# Sequence changes in a minibinder against a SocA-like Panacea domain

## The target and the starting design

The target is an antitoxin SocA-like Panacea domain-containing protein from a marine sediment metagenome; the sequence shown may be one domain of it. The binder is an 89-residue minibinder.

Target sequence: MILEKLKNMIIYLIKRLDGVLSVKLNKLLWYCDFLHFKETSVSITGTQYVRLKYGPVPDNYERITSIMQPELLDEDEIEFDTERGIVGAQFTALVEPDKSLFSEKEMEVMNFIADTFRNYTSTEIKNKSHQETAYKKCEDGDIMSYEYAKDLSLSLIA

Starting binder sequence: SLLSSDASPAVQLAAELALQALRDQNPMAFLNSEELADLTEEEVEELGELLERIAEEADDEEFLMQVDELVYAMKRRWREYQAEKAAAQ

Structure prediction before any mutation:
Amino acid sequence: MILEKLKNMIIYLIKRLDGVLSVKLNKLLWYCDFLHFKETSVSITGTQYVRLKYGPVPDNYERITSIMQPELLDEDEIEFDTERGIVGAQFTALVEPDKSLFSEKEMEVMNFIADTFRNYTSTEIKNKSHQETAYKKCEDGDIMSYEYAKDLSLSLIA
Amino acid sequence: SLLSSDASPAVQLAAELALQALRDQNPMAFLNSEELADLTEEEVEELGELLERIAEEADDEEFLMQVDELVYAMKRRWREYQAEKAAAQ
């Protein structure tokens, strides 16, 4: 059930954004779980996040997205640097999310996060995540504590 | 050697495999490899530093993010391999 909810949050965000780079998606997931925790004292998915040098990432992210391919996610190759042959992955979702897994509040958070960051580059969302207290209060390689979700710079309520 | 005269042959081979896995958008091919599993702890640290240096030279932040994720995953996977080997003995 916990993994199923995370897989469906991934699908939900990808569908709402009509495709998303893998390196951006993992920050969106972090913001969803931390904002929901800020507002309600529980996360959406129960996911643990690791602080990396370039921002928060779900623990075991590579395994989770690998399990979802090829049936749930399609991968489009995006050229980052044509001359060096550097490529990245843009995910598209092949199925609709199971919205019955989510409360109204959870969907409100996912919608808000997707819409807030729709036009951010991966660098821009990474830079914003670096300014968050939850990031600053740990070190690279640490599991990030939800106790600092209360200090997240975003709020559903203005 | 592909990347550095300082890197051991095992580290150089693992680095080539890691970079190919990223080009193929298939990091699990590297993470599940014997080339990773068979490294020493010192070689894993050397590999991480080498991959990070390569990514910094490319000066592309999305690639840096991909390498950052890969280095974390490879160190976690390597520790799992060592635990599996110890349990089998």

Structures and outcomes alike are computed: each step reports a modelled change in binding, and nothing here has been measured.

In the starting model, binder helix 5 supplies most of the interface. Near its beginning, Phe63 lies against target Ile86, while Leu64 and Met65 meet target Tyr54. Further along, Asp68 reaches the target loop at Leu52, Lys53 and Tyr54, and Tyr72 covers target Val50 and Leu52. Toward the end, Arg76 forms salt bridges with target Asp59 and Glu62, and Glu80 forms one with target Arg63. Two binder loops add to this. Gln25 sits against the target strands at Glu75, Gly88 and Ala89, and Asp60 lies by target Phe80.

Each step below is compared with the parent sequence, meaning the best design so far.

## Helix 5 and the end of helix 1

Step 1 is D68E, in the middle of helix 5. Taken on its own, D68E is predicted to disfavor binding, and strongly. The parent sequence is unchanged. Asp68 lies against target Leu52, Lys53 and Tyr54 and hydrogen-bonds to the backbone of Lys53 and Tyr54. Glu68 is modelled with the same contacts, so they do not explain the result. Glutamate keeps the charge but is longer, and this site may have little room for the extra length.

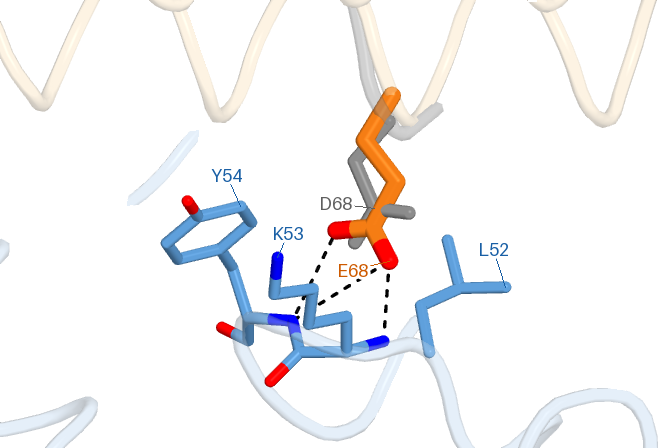
Close-up of D68E, with the old side chain in gray, the new one in orange, and target residues Leu52, Lys53 and Tyr54 in blue. Throughout, dashed lines are the polar contacts of just the one model drawn; the description keeps to bonds found in a majority of the models.

Step 2 is R23H + E80R, at the end of helix 1 and late in helix 5. Upon this pair of changes, the complex with the target is predicted to form far less readily, and neither change is kept. Arg23 only grazes target Glu77 and Val87, and His23 has no steady partner. Glu80 holds a salt bridge with target Arg63, whereas Arg80 places a like charge beside it. That repulsion is a plausible cause, but the two changes are not separated.

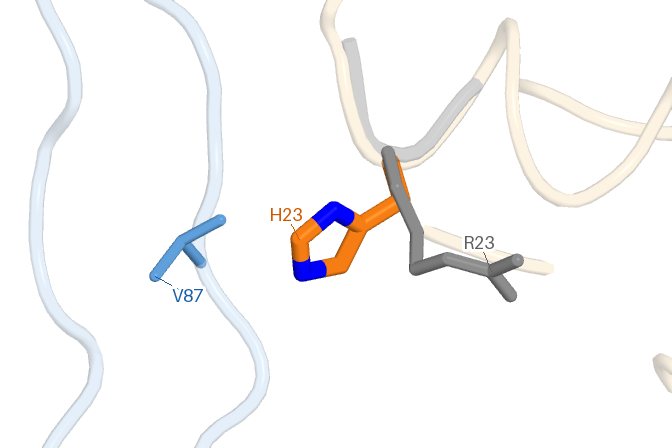
Close-up of R23H, with target Val87 drawn.

## The Gln25 loop, helix 4 and the later part of helix 5

Step 3 is Q25N + Y72V, joining the loop after helix 1 to helix 5. The effect on predicted binding, judged against the parent sequence, is a large reduction, so the parent sequence stands. Gln25 rests on target Glu75, Gly88 and Ala89 and hydrogen-bonds to the backbone of Ala89; Tyr72 covers target Val50 and Leu52. The model places neither replacement reliably. Both new side chains are smaller, which may leave each surface less well covered, though the shares of the loss are unknown.

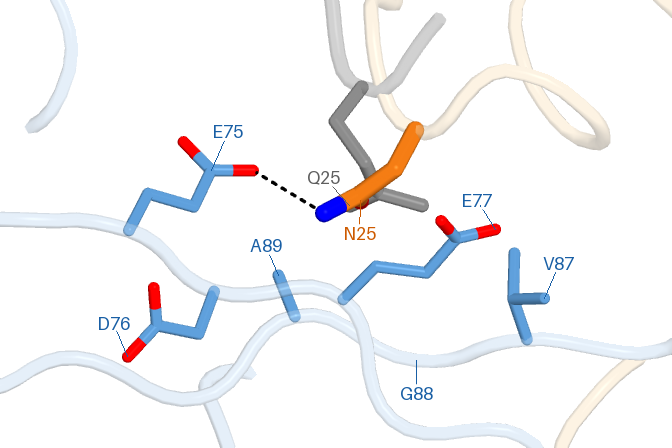
Close-up of Q25N, with target residues Glu75, Asp76, Glu77, Val87, Gly88 and Ala89 drawn.

Step 4 is Q25G + R76Q. The pair is predicted to be plainly unfavorable for binding, and the parent sequence does not change. Gly25, with no side chain to offer, only brushes target Glu75 and Glu77. Arg76 gives up its salt bridges with target Asp59 and Glu62, and Gln76 keeps just a hydrogen bond to Asp59. Either loss could contribute, and this step cannot divide them.

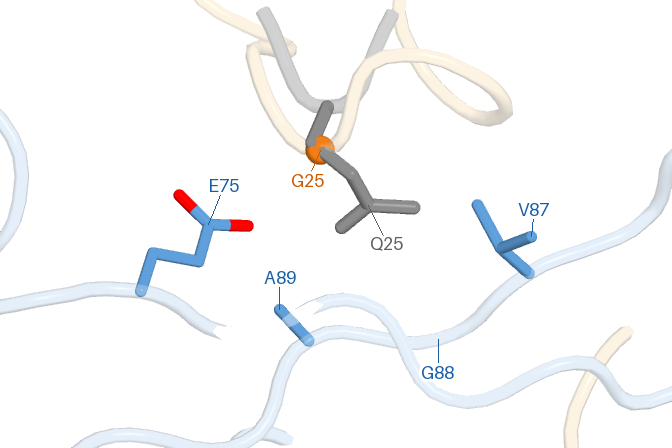
Close-up of Q25G, with target residues Glu75, Val87, Gly88 and Ala89 drawn.

Step 5 is E57D, in helix 4. Taken on its own, E57D appears to be binding-neutral in the prediction, and it is not carried forward. Glu57 has only slight contact with target Arg84, and so does Asp57. The charge is the same and little rests on this position, which probably accounts for the result.

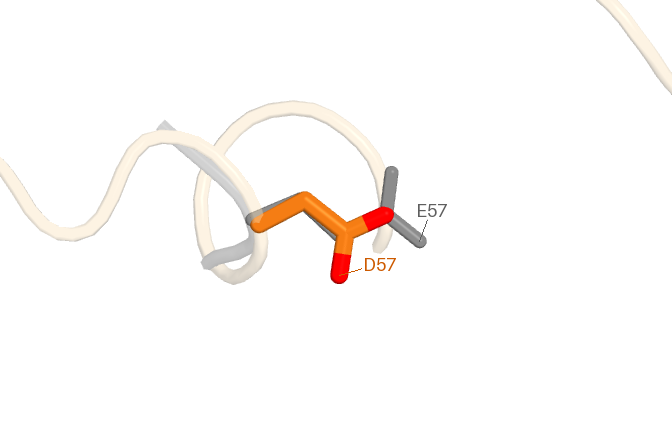
Close-up of E57D, where no target residue is close enough to be drawn.

Step 6 is Q25T + A73R. Upon these changes, the complex is predicted to form far less readily, and the parent sequence is retained. Thr25 is shorter than glutamine and merely skims target Glu75 and Glu77, losing Gly88 and Ala89. On helix 5, Ala73 sits against target Glu62, while the much larger Arg73 turns up against target Tyr61. Binder Met28 also loses target Arg63. The weaker hold at position 25 may matter, but the bulk added at position 73 could matter too.

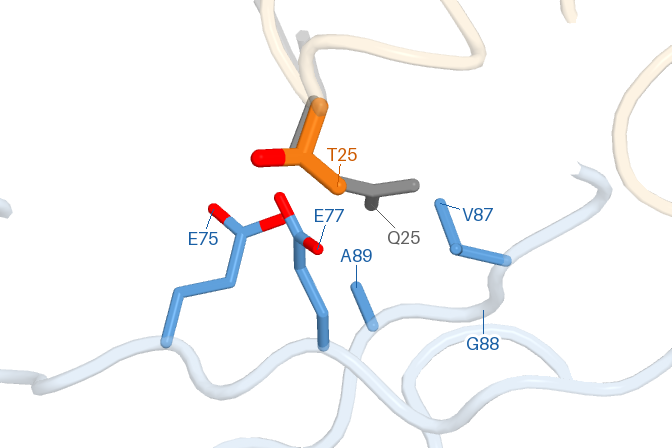
Close-up of Q25T, with target residues Glu75, Glu77, Val87, Gly88 and Ala89 drawn.

## Helix 5 from Phe63 to Arg76, with helix 4

Step 7 is L64A + R76Q. The effect on predicted binding, judged against the parent sequence, is neutral, and neither change is adopted. Ala64 still touches target Tyr54, as Leu64 does. Gln76 again exchanges the salt bridges for a hydrogen bond to target Asp59. Arg76 also sits near target Arg63, so removing its charge may relieve some repulsion and offset the lost attraction.

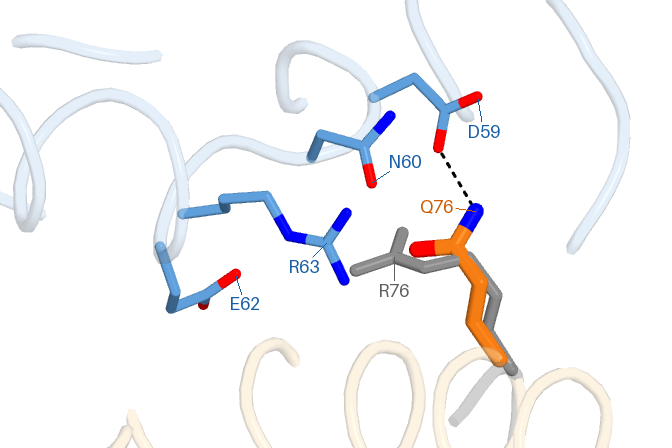
Close-up of R76Q from the pair with L64A, with target residues Asp59, Asn60, Glu62 and Arg63 drawn.

Step 8 is F63Y + R76Q. The pair is predicted to be unfavorable for binding, by a plain margin, and the parent sequence stays in place. Tyr63 remains against target Ile86, where Phe63 was, but brings a polar hydroxyl to a greasy neighbor. Since R76Q was neutral alongside L64A, F63Y is the likelier source of the loss, though it was not tried alone.

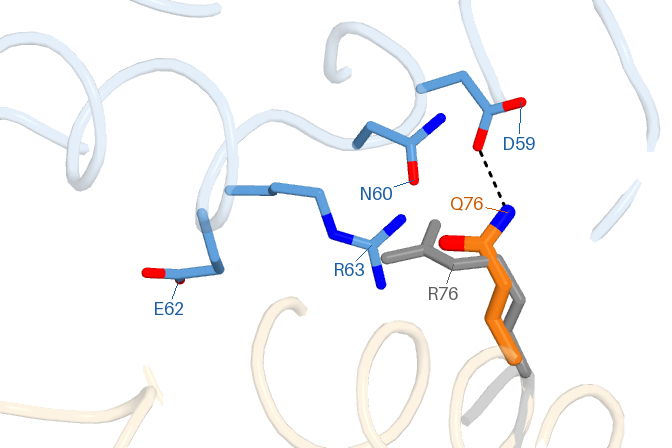
Close-up of R76Q from the pair with F63Y, with target residues Asp59, Asn60, Glu62 and Arg63 drawn.

Step 9 is E56S, in helix 4. Taken on its own, E56S is predicted to be binding-neutral, and the parent sequence keeps Glu56. That glutamate has a marginal contact with target Lys53, and Ser56 has no lasting one. So little is lost that a neutral result is unsurprising.

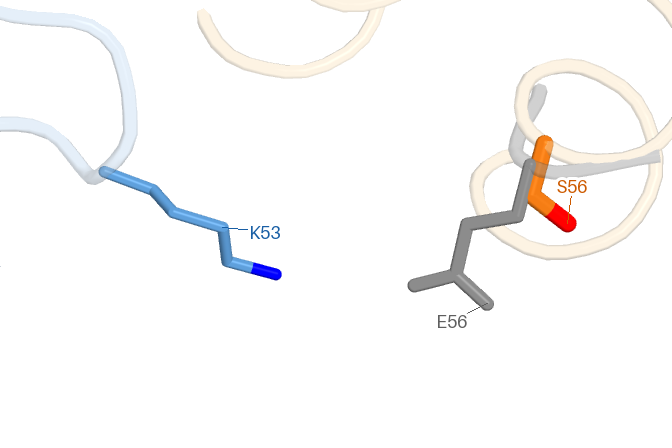
Close-up of E56S, with target Lys53 drawn.

Step 10 is E69K, in helix 5. Upon E69K, the complex with the target is predicted to form far less readily, and the change is dropped. Glu69 hydrogen-bonds to target Asn26 and lies against target Val57. Lys69 keeps Val57 and adds Tyr61 but loses Asn26, and binder Met28 loses target Arg63. The reversed charge probably suits this spot poorly, with target Lys27 nearby.

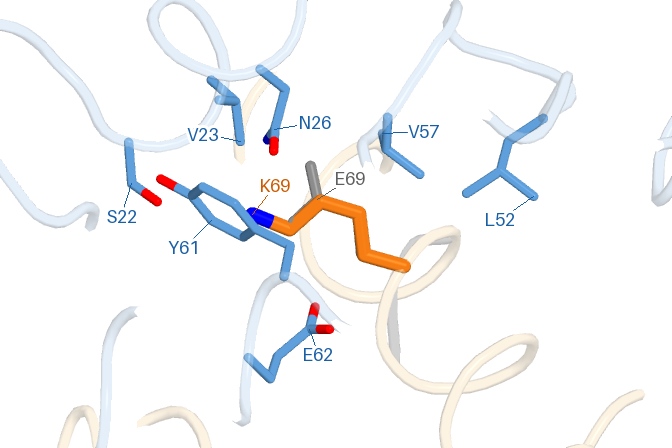
Close-up of E69K, with target residues Ser22, Val23, Asn26, Leu52, Val57, Tyr61 and Glu62 drawn.

## The two binder loops and the start of helix 5

Step 11 is Q25L + L64K. The effect on predicted binding, judged against the parent sequence, is a large improvement, and both changes enter the parent sequence. Leu25 gives up the hydrogen bond to Ala89 but touches target Glu75, Glu77, Val87, Gly88 and Ala89. Lys64 stays against target Tyr54. Nearby, binder Glu56 gains a hydrogen bond to Tyr54, while Glu61 loses Tyr54 and Thr123 but keeps its salt bridge with target Lys126. A nonpolar side chain beside Val87 and Ala89 is a reasonable explanation, yet the share due to L64K is unknown.

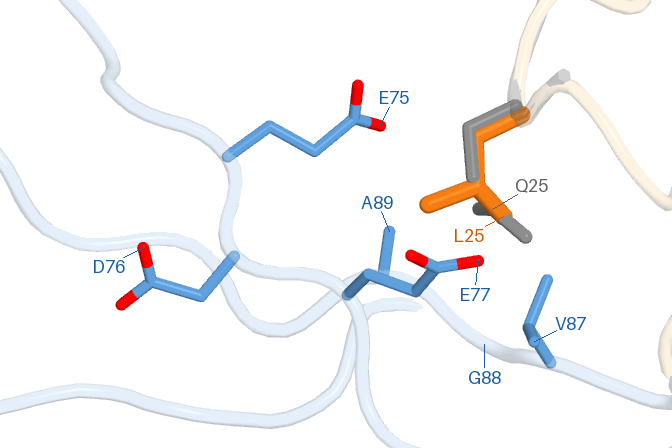
Close-up of Q25L, with target residues Glu75, Asp76, Glu77, Val87, Gly88 and Ala89 drawn.

Step 12 is D60I, in the loop between helices 4 and 5. D60I is predicted to be favorable for binding, by a plain margin, and joins the parent sequence. Asp60 has only faint contact with target Phe80 and Asp81. Ile60 rests firmly on both and reaches Ile86, while binder Arg23 gains target Gly85 and binder Glu62 gains target Val23. A nonpolar side chain likely suits Phe80 and Ile86 better than a charged one.

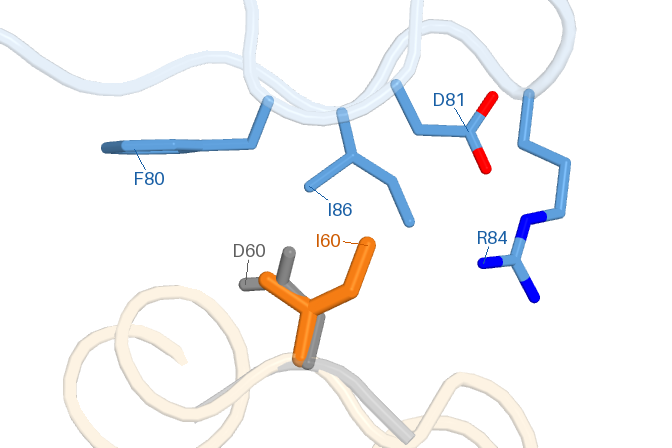
Close-up of D60I, with target residues Phe80, Asp81, Arg84 and Ile86 drawn.

## Helix 5 and its neighbors

Step 13 is Q66S, in helix 5. Taken on its own, Q66S appears to be binding-neutral in the prediction, and the parent sequence retains Gln66. Gln66 hydrogen-bonds to the backbone of target Val87; the shorter Ser66 loses this and just brushes target Val23. Binder Glu62 meanwhile gains contact with target Ser122, which may help to compensate.

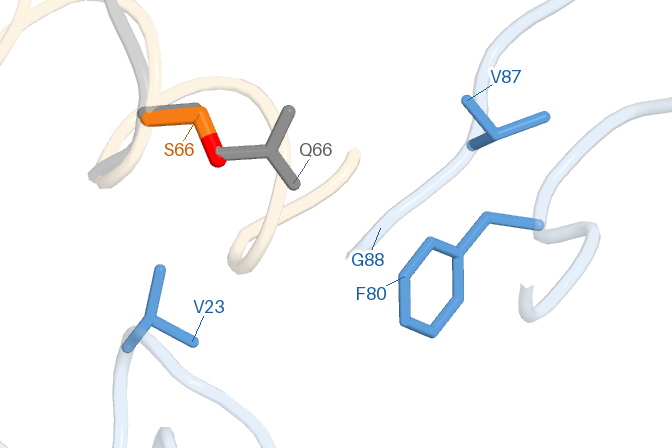
Close-up of Q66S, with target residues Val23, Phe80, Val87 and Gly88 drawn.

Step 14 is E57D + R76M. Upon these changes, the complex is predicted to form as readily as before, and neither is carried forward. Asp57 again has only a light touch on target Arg84. Met76 has no steady partner, so the salt bridges with target Asp59 and Glu62 disappear, along with the like charge near target Arg63. Those effects may roughly cancel.

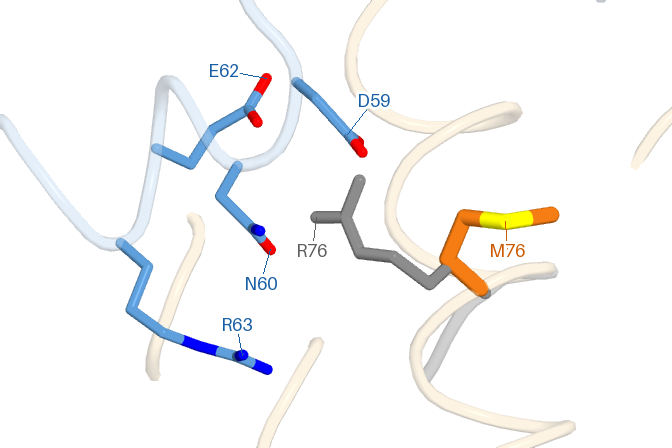
Close-up of R76M, with target residues Asp59, Asn60, Glu62 and Arg63 drawn.

Step 15 is E62R + A73M. The effect on predicted binding, judged against the parent sequence, is a plain reduction, and the parent sequence stands. Arg62 keeps target Phe80 but loses Val23. Met73 still touches target Glu62 and adds Asn60. Elsewhere, binder Ile60 loses Phe80 and Arg23 loses Gly85. The loosened contacts around Phe80 may explain the drop, but the two changes cannot be told apart.

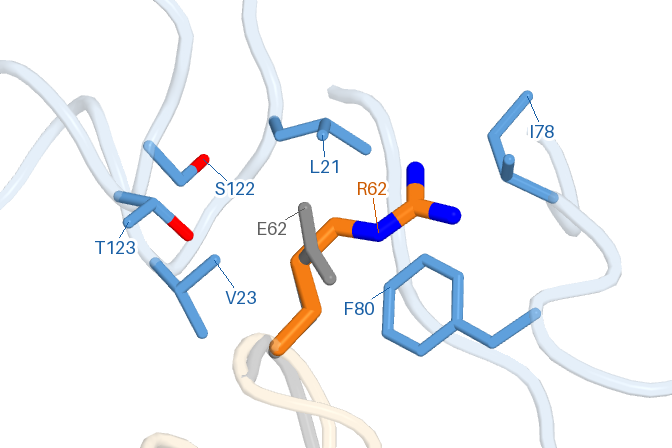
Close-up of E62R, with target residues Leu21, Val23, Ile78, Phe80, Ser122 and Thr123 drawn.

## The final complex

The best design overall is the parent sequence reached at step 12, which carries Q25L, L64K and D60I. It is predicted to bind far better than the starting design, and its interface is modelled with confidence.

Final binder sequence: SLLSSDASPAVQLAAELALQALRDLNPMAFLNSEELADLTEEEVEELGELLERIAEEADIEEFKMQVDELVYAMKRRWREYQAEKAAAQ

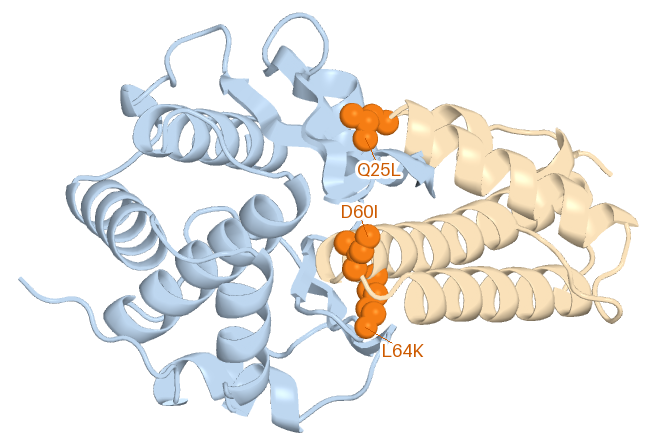
The whole final complex, with the target in pale blue, the binder in pale orange, and the side chains that differ from the start as orange spheres.

## What this target wants from a binder

The predictions favor nonpolar side chains in the two binder loops. At position 25, leucine covers the strands around Val87 to Ala89, while asparagine, glycine and threonine all accompany losses. Each was tried beside another change, so the preference is strong but not isolated. At position 60, isoleucine against Phe80 and Ile86 is favored over aspartate, and that change was tested alone.

Helix 5 carries most of the remaining interface. Position 68 wants aspartate specifically, since even glutamate is predicted to cost a great deal. Position 69 wants glutamate rather than lysine. Less certainly, because the changes came in pairs, the predictions favor tyrosine at 72 over Val50 and Leu52, phenylalanine at 63 against Ile86, glutamate at 80 facing Arg63, and glutamate at 62. Alanine at 73 is also the safer choice, as arginine and methionine both appear in losing pairs.

Other positions look more forgiving. Position 64 accepts leucine, alanine or lysine beside Tyr54, and position 76 tolerates losing its salt bridges in some pairings. Positions 56, 57 and 66 each took a substitution at no predicted cost, although Glu56 was tested before it gained its hydrogen bond to Tyr54.

What to avoid, on these predictions, is a positive charge in place of Glu69 and probably Glu80, a short or polar side chain at position 25, and the assumption that unchanged contacts mean unchanged binding, as D68E shows.